How can a protein grip a surface where acidic side chains, which favor water, lie beside aromatic rings and other groups that favor burial? That is the problem posed by this patch of strands and loops on an SRCR domain-containing protein from Streptomycetaceae.

Target sequence: MTDSLPDDVADVLDLVLDPAEPVHVALRRQVPQLRVQSRCTCGCGTAYFALDTDKVVPAPTGPGTVVAADVQLLTGTGECPGEVLVFVEGGYLSWLEVCSWSDDVEVSLAAARRWLTSPS

The starting binder is a helical minibinder of 90 residues: NNETAEEIAERRFRARKNWLIKQANRLLKYVEEHGLSDEFKEALEKLIEEIKALEPEDGLEKLIRKRMRLRNIHERVEEEAEEEEEEEEQ

In silico complex, binder last:
């Protein structure tokens, strides 16, 4: 009946899309219509989106594919094990992934959510 | 923190490039382990070589285009894997 986003995807999008940034506000308006079409088979938590473009307004990112929002995940010591990337195609949310920066530690989307919500 | 904007951009480029190569190699391993079409193996091997050749001066846009190519291959791999599962269930 209602297709809701998985908690990890919904929470991370809410944390990364800045409500003070106009482009991100436009993307946030797409989220109620957003579905996860598939996940990466590797277990990293990458979520590929499906969106009915007839029901939403494209964000003003222009044609093509861009990283419309990115956030570095920082430890309490200032290390960066990875970054969250929000990809947008033609103004529409397209996929969410976490780019791990280290071969030794791979950062899942669930781990990224915890890092983004941790108090310093 | 005294990193220049150029140094930060270079670190980001290299980190994203390394991650993309890792993603592509994982999909290649999946293709090989499941005995999927050699066409996918060939496309992934070529893509990996193209990614490795990118340098920071090429820019993030070129890296994003390679990421889009990887997504396209991944979708086709999933379609073929689903077809094989349906055939095996018969």
């Amino acid at each position: 009946m209602t297709d809701s986003l998985p908690d990890d995807v919904a929470d991370v999008l809410d944390l990364v899309l800045d409500p003070a940034e106009p482009v991100h506000v436009a993307l946030r308006r797409q989220v109620p219509q957003l579905r996860v079409q598939s996940r990466c088979t590797c277990g990293c938590g990458t979520a590929y989106f499906a969106l009915d473009t007839d029901k939403v307004v494209p964000a003003p990112t222009g044609p093509g594919t861009v990283v419309a929002a990115d956030v570095q995940l920082l430890t309490g010591t200032g290390e960066c094990p990875g970054e969250v990337l929000v990809f947008v195609e033609g103004g529409y949310l397209s996929w969410l992934e976490v780019c791990s920066w280290s071969d030794d530690v791979e950062v899942s989307l669930a781990a990224a959510r915890r890092w983004l919500t941790s108090p310093s | 923190n005294n990193e220049t904007a150029e140094e930060i951009a270079e670190r980001r480029f290299r980190a994203r490039k390394n991650w993309l190569i890792k993603q592509a190699n994982r999909l290649l391993k999946y293709v090989e382990e499941h005995g999927l079409s050699d066409e996918f193996k060939e496309a992934l091997e070529k893509l990996i070589e193209e990614i490795k050749a990118l340098e920071p001066e090429d820019g993030l846009e070129k890296l994003i285009r390679k990421r889009m190519r990887l997504r396209n291959i991944h979708e086709r791999v999933e379609e073929e894997a689903e077809e094989e599962e349906e055939e095996e269930e018969q």

It meets the target through helices 1 and 3. Each design is compared with its parent sequence, the best one so far. All structures and binding changes described here are computational predictions, not experimental observations.

## Design 1: R67H

Does R67H, in helix 3, leave the target bound more firmly than the parent sequence does?

Result: No, far less firmly, by prediction. The binder's R67 forms a salt bridge with target E97, hydrogen-bonds to Y48 and rests against W95. The variant cannot be placed reliably on the target, plausibly because histidine is shorter and mostly neutral.

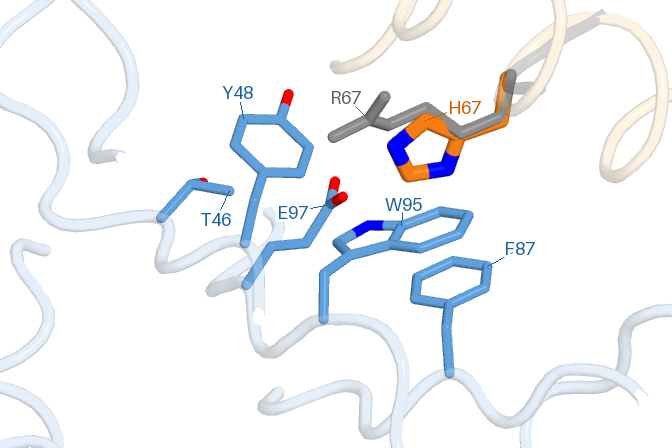
R67H overlaid on the parent's pose near target Y48, W95 and E97, with the old side chain gray, the new one orange and target residues blue. Throughout, dashed lines are the polar contacts of just the one model drawn; the text goes by what most predictions agree on, which may be fewer bonds.

## Design 2: R12L/E78D

How does R12L/E78D change affinity for the target?

Result: It is predicted to lower it sharply. In helix 1, R12 pairs with target D70 and E83 and leans on W101, while helix 3's E78 only grazes target T41. Leucine cannot form salt bridges, making it the likelier culprit, but the changes are not tested separately.

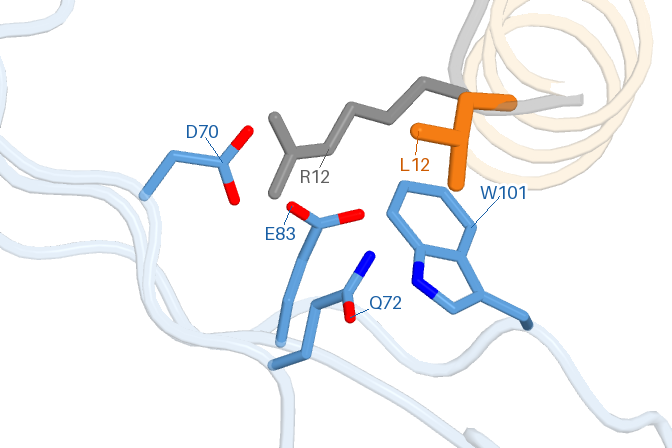
R12L among target D70, Q72, E83 and W101.

## Design 3: A15V

Would A15V, in helix 1, compromise the binder's hold?

Result: Yes, the modelled hold is much weaker. The binder's A15 sets its methyl group against target W101. No dependable complex emerges with valine, suggesting that a branched side chain is too bulky here.

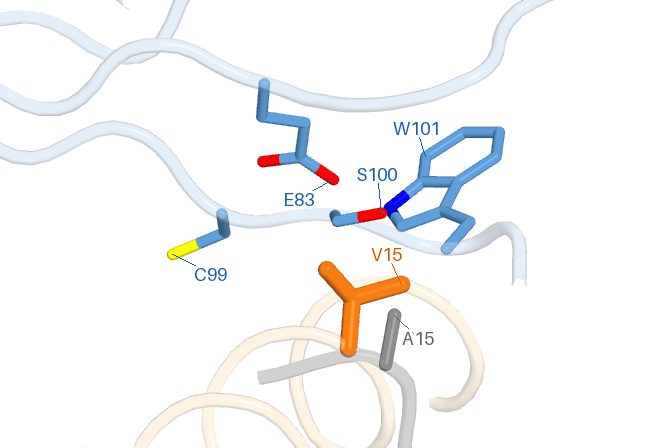
A15V beside target C99, S100 and W101.

## Design 4: R67M/R71Y

Does R67M/R71Y improve complementarity at the interface?

Result: No, predicted binding worsens greatly. One helical turn from R67, the binder's R71 lies against target Y48 and W95 and hydrogen-bonds to S94. Methionine and tyrosine could both cover rings, but they remove two positive charges, including the partner of target E97. Either change could be responsible.

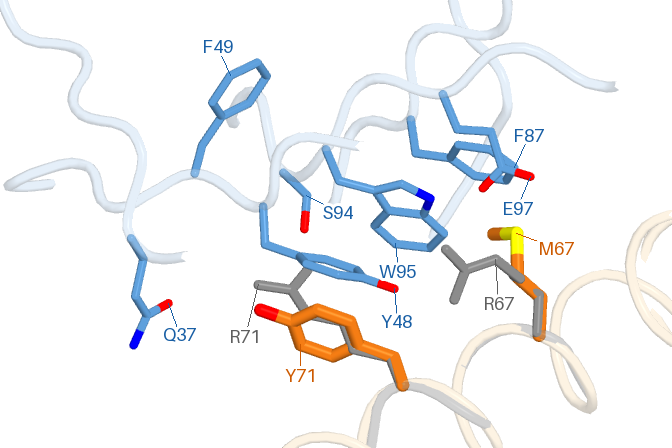
R67M/R71Y overlaid on the parent's pose, with target Y48, S94, W95 and E97.

## Design 5: R16H/I64L

Up, down or flat: where does binding go after R16H/I64L?

Result: Far down, in the prediction. Helix 1's R16 bridges target D70 and E83 while lying along L85 and C99. Helix 3's I64 nestles against target T65, V66, V67 and F87. Histidine probably gives up the charge pairs, and leucine's different branching may also matter.

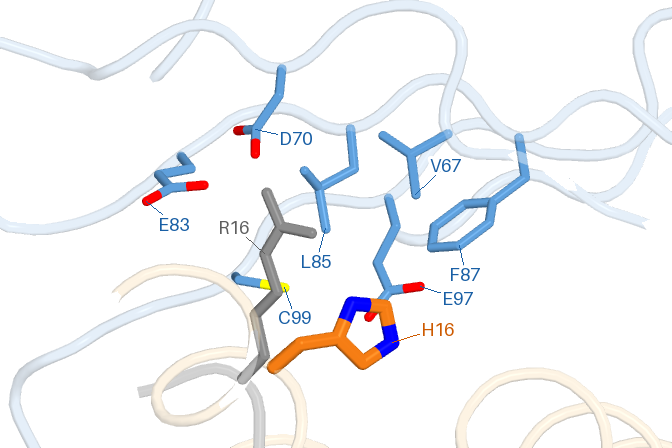
R16H near target D70, E83, L85 and C99.

## Design 6: I64N/R67E

Can you order I64N/R67E without worrying about losing binding?

Result: No, a large drop is expected. Asparagine brings a polar amide to the patch around target V67 and F87, and glutamate puts a negative charge where arginine pairs with target E97. Both look unfavorable, though there is no trustworthy bound structure to check.

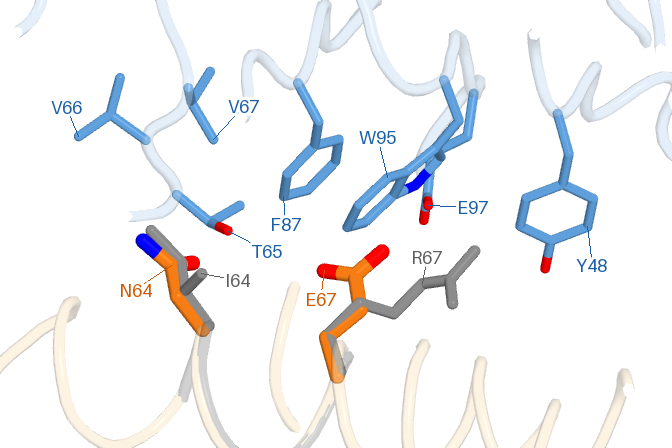
I64N/R67E overlaid on the parent's pose, with target V67, F87, W95 and E97.

## Design 7: Q23R/I64Q

Is the target held more firmly with Q23R/I64Q?

Result: No, the computed hold is weaker. The binder also sits differently. In helix 1, Q23 only brushes target T46 and E97, whereas R23 pairs with target E83. Binder position 64 leaves its nonpolar patch and, as glutamine, hydrogen-bonds to the backbone of target S100. These new contacts apparently fail to make up for the original arrangement.

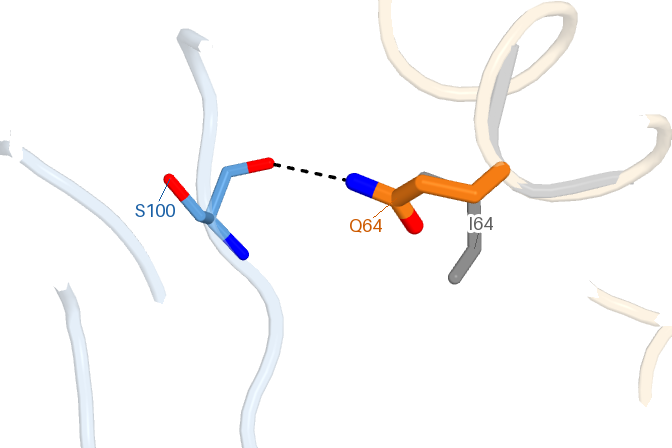
I64Q near target S100, with the parent binder overlaid on the new pose.

## Design 8: R12N/R26H

What does R12N/R26H do to affinity?

Result: Predicted affinity falls steeply. Both arginines belong to helix 1, with R12 pairing with target D70 and E83, and R26 with target E106. Neither replacement offers the same reach or charge, although the two need not share the blame equally.

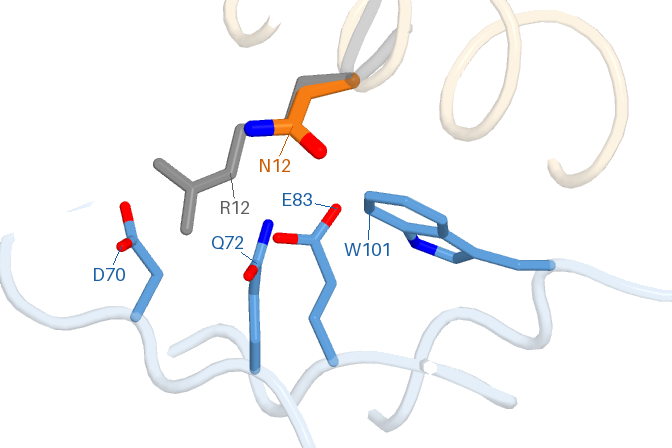
R12N overlaid on the parent's pose, beside target D70, E83 and W101.

## Design 9: A15I/R16T

Would A15I/R16T be likely to loosen the binder's grip?

Result: Yes, severely, according to the prediction. Isoleucine may crowd target W101, as valine seems to, and threonine is too short and uncharged to replace arginine at target D70 and E83.

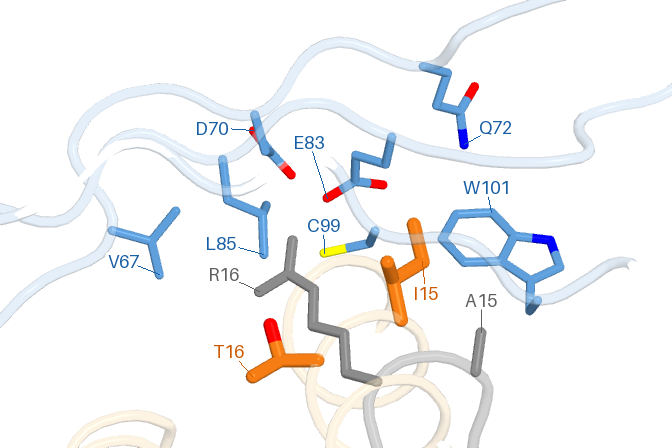
A15I/R16T among target D70, E83, C99 and W101.

## Design 10: R71I

Does R71I give a better fit to the target?

Result: No, modelled binding is far worse. Isoleucine has neither arginine's flat, charged tip to lay against target Y48 and W95 nor a side-chain donor for target S94. This single change suggests that nonpolar bulk alone is insufficient here.

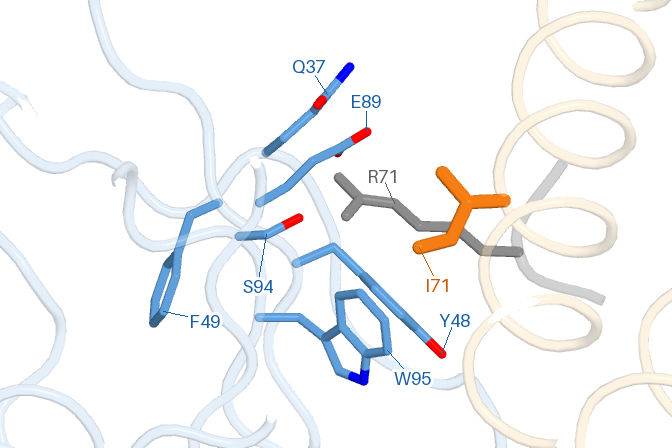
R71I near target Y48, S94 and W95.

## Design 11: R16Y

Is binding up, down or flat after R16Y?

Result: Down, by a wide computed margin. Tyrosine could in principle cover target L85 and C99, but it cannot balance the charges of D70 and E83. Binder position 16 appears to need a long, positive side chain.

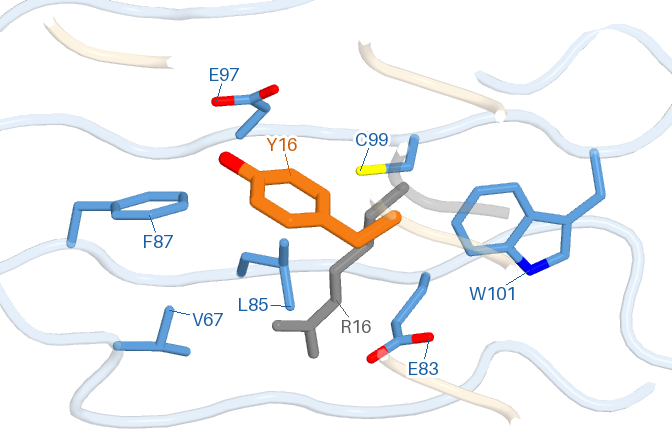
R16Y with target E83, L85, C99 and W101.

## Design 12: R26T

Can you choose R26T without sacrificing binding?

Result: Yes, binding is expected to hold about steady. Threonine trades the salt bridge to target E106 for packing against T41 and C42. Among other shifts, binder R71 gains a hydrogen bond to the backbone of target F49, while binder W19 loses one to target E97. Gains and losses seem to cancel, and the starting sequence remains the parent.

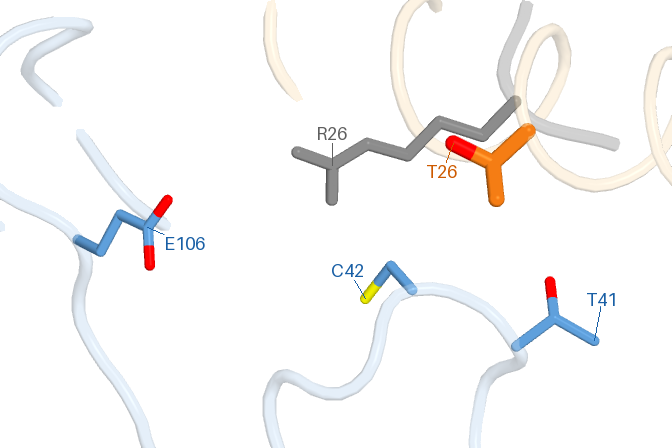
R26T beside target T41, C42 and E106.

## Design 13: R67V/E78K

Does R67V/E78K hold the target more firmly than the parent sequence does?

Result: No, it is predicted to bind much less firmly. Valine cannot reproduce arginine's polar links to target Y48 and E97. Binder E78 has little contact to lose, but reversing its charge could still contribute.

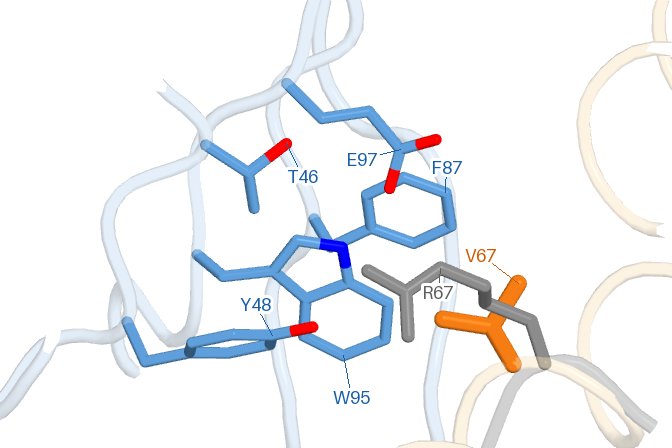
R67V overlaid on the parent's pose, with target Y48, W95 and E97.

## Design 14: M68D

How does affinity respond to M68D, in helix 3?

Result: Computed affinity drops heavily. The binder's M68 rests on target T65, and the aspartate variant finds no convincing placement. A carboxylate may be costly to pull out of water beside an already acidic surface.

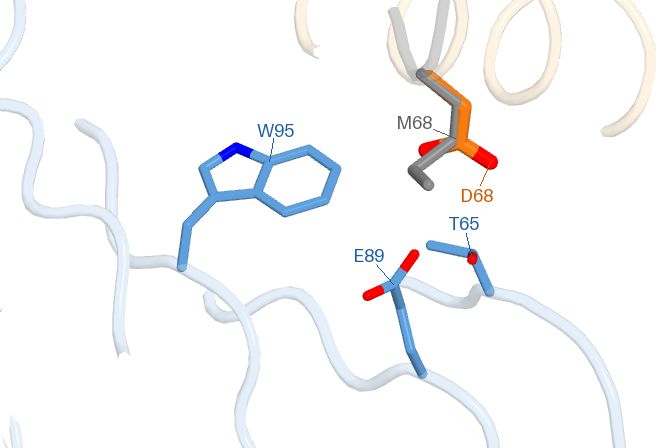
M68D overlaid on the parent's pose, near target T65, E89 and W95.

## Design 15: M68A/E78I

Would M68A/E78I compromise the hold on the target?

Result: Unlikely; the predicted hold tightens. Alanine keeps the contact with target T65, and isoleucine, like glutamate, only skims target T41, so the local contacts do not explain the gain. Elsewhere, binder Y30, R67 and R71 gain contacts with target T41, F87 and the F49 backbone, respectively, while binder I64 loses target V66. The helices may settle more favorably, but neither change can be credited alone. Both enter the parent sequence.

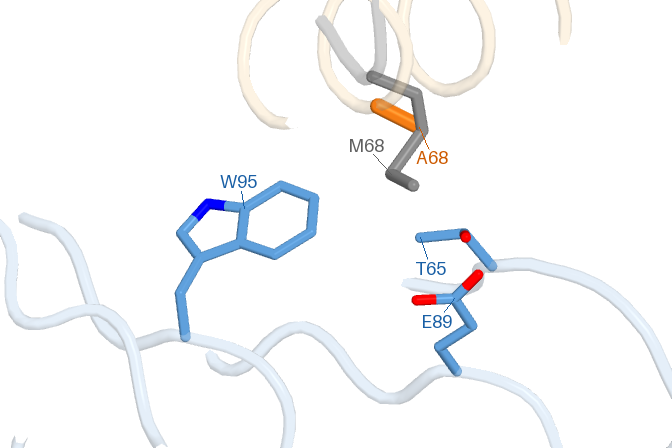
M68A near target T65, E89 and W95.

## Design 16: N72R

Does N72R, in helix 3, make the interface more complementary?

Result: Yes, predicted binding improves. The binder's N72 has no lasting contact, whereas arginine forms a salt bridge with target E89. Its length and charge probably recruit an acid that asparagine cannot use. N72R is carried forward.

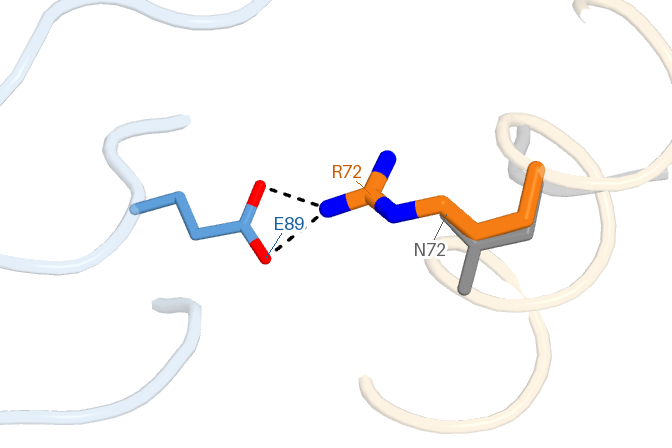
N72R beside target E89.

## Design 17: R16I/H74D

Up, down or flat: what follows R16I/H74D?

Result: Modelled binding goes far down. Isoleucine cannot pair with target D70 and E83. In the parent sequence, helix 3's H74 hydrogen-bonds to target S38 and lies against Y48, where aspartate would offer no ring. Given the earlier results at position 16, the cost of H74D itself is unclear.

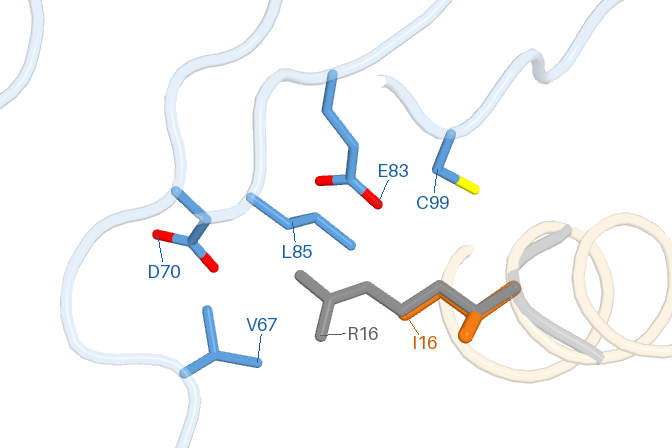
R16I overlaid on the parent's pose, with target D70, E83, L85 and C99.

## Design 18: R26L/R72H

Can you order R26L/R72H and count on keeping the same binding?

Result: No, binding is expected to drop. Leucine stays against target C42 but loses the salt bridge to E106, and histidine scarcely reaches target E89. Binder R16 also loses contact with target C99. Since R26T is tolerated in the earlier parent, R72H is the stronger suspect, though it is not isolated.

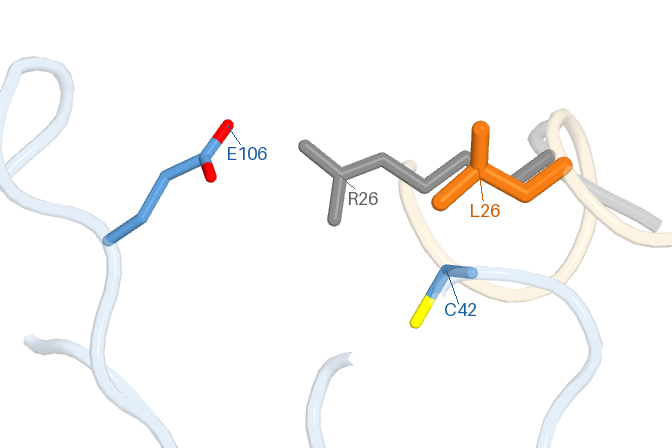
R26L beside target C42 and E106.

## Design 19: A15G

Does A15G leave the target more firmly bound?

Result: No, less firmly, as modelled. Without alanine's methyl group to press on target W101, glycine makes only glancing contact with that residue and its neighbors C99 and S100. Its flexibility may also destabilize the helix.

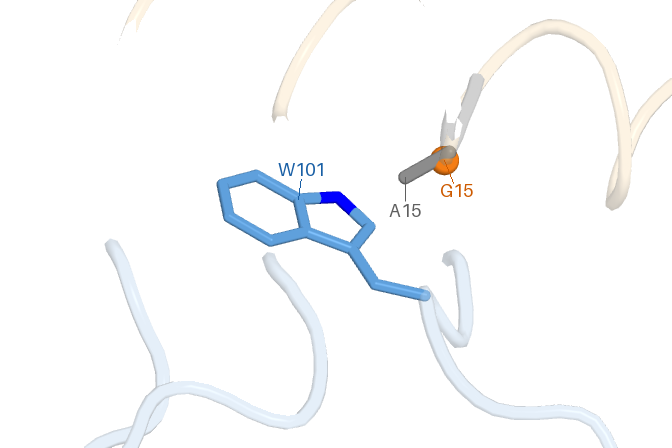
A15G beside target W101.

## What this target wants

The best sequence overall is design 16, which carries M68A/N72R/E78I and is predicted to bind far better than the start, with a confidently modelled interface.

Final sequence: NNETAEEIAERRFRARKNWLIKQANRLLKYVEEHGLSDEFKEALEKLIEEIKALEPEDGLEKLIRKRARLRRIHERVIEEAEEEEEEEEQ

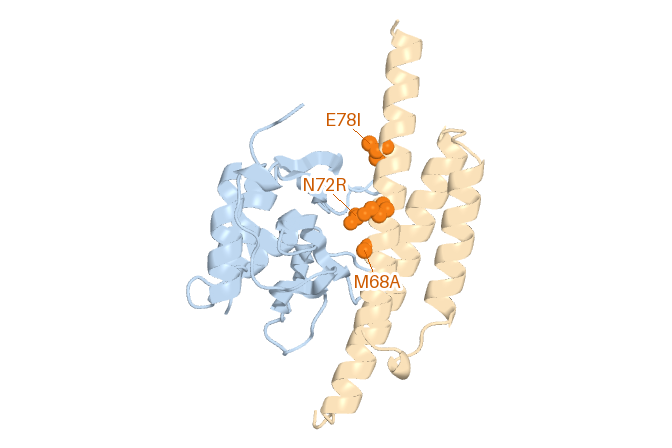
The final complex, with the target pale blue, the binder pale orange and the side chains of M68A/N72R/E78I as orange spheres.

The predictions favor long, positive side chains that pair with the target's acids while covering nearby nonpolar groups. On helix 1, that means R12 and R16 facing target D70 and E83. Binder R11 and A15 lie against target W101, with alanine preferred to both glycine and valine. Binder W19 covers target C44 and C99, though neither it nor R11 is ever varied. Position 26 is more forgiving and accepts threonine.

On helix 3, the predictions favor R67 and R71 against target Y48 and W95, with R67 also reaching target E97, and R72 paired with target E89. Binder I64 suits the nonpolar patch at target V67 and F87, and binder H74 meets target S38 and Y48, though both are only changed alongside other positions. Alanine at 68 and isoleucine at 78 are favored as a pair.

The changes to avoid, by these predictions, are shorter or neutral replacements for the central arginines, extra bulk at binder position 15, and a negative charge at binder position 68.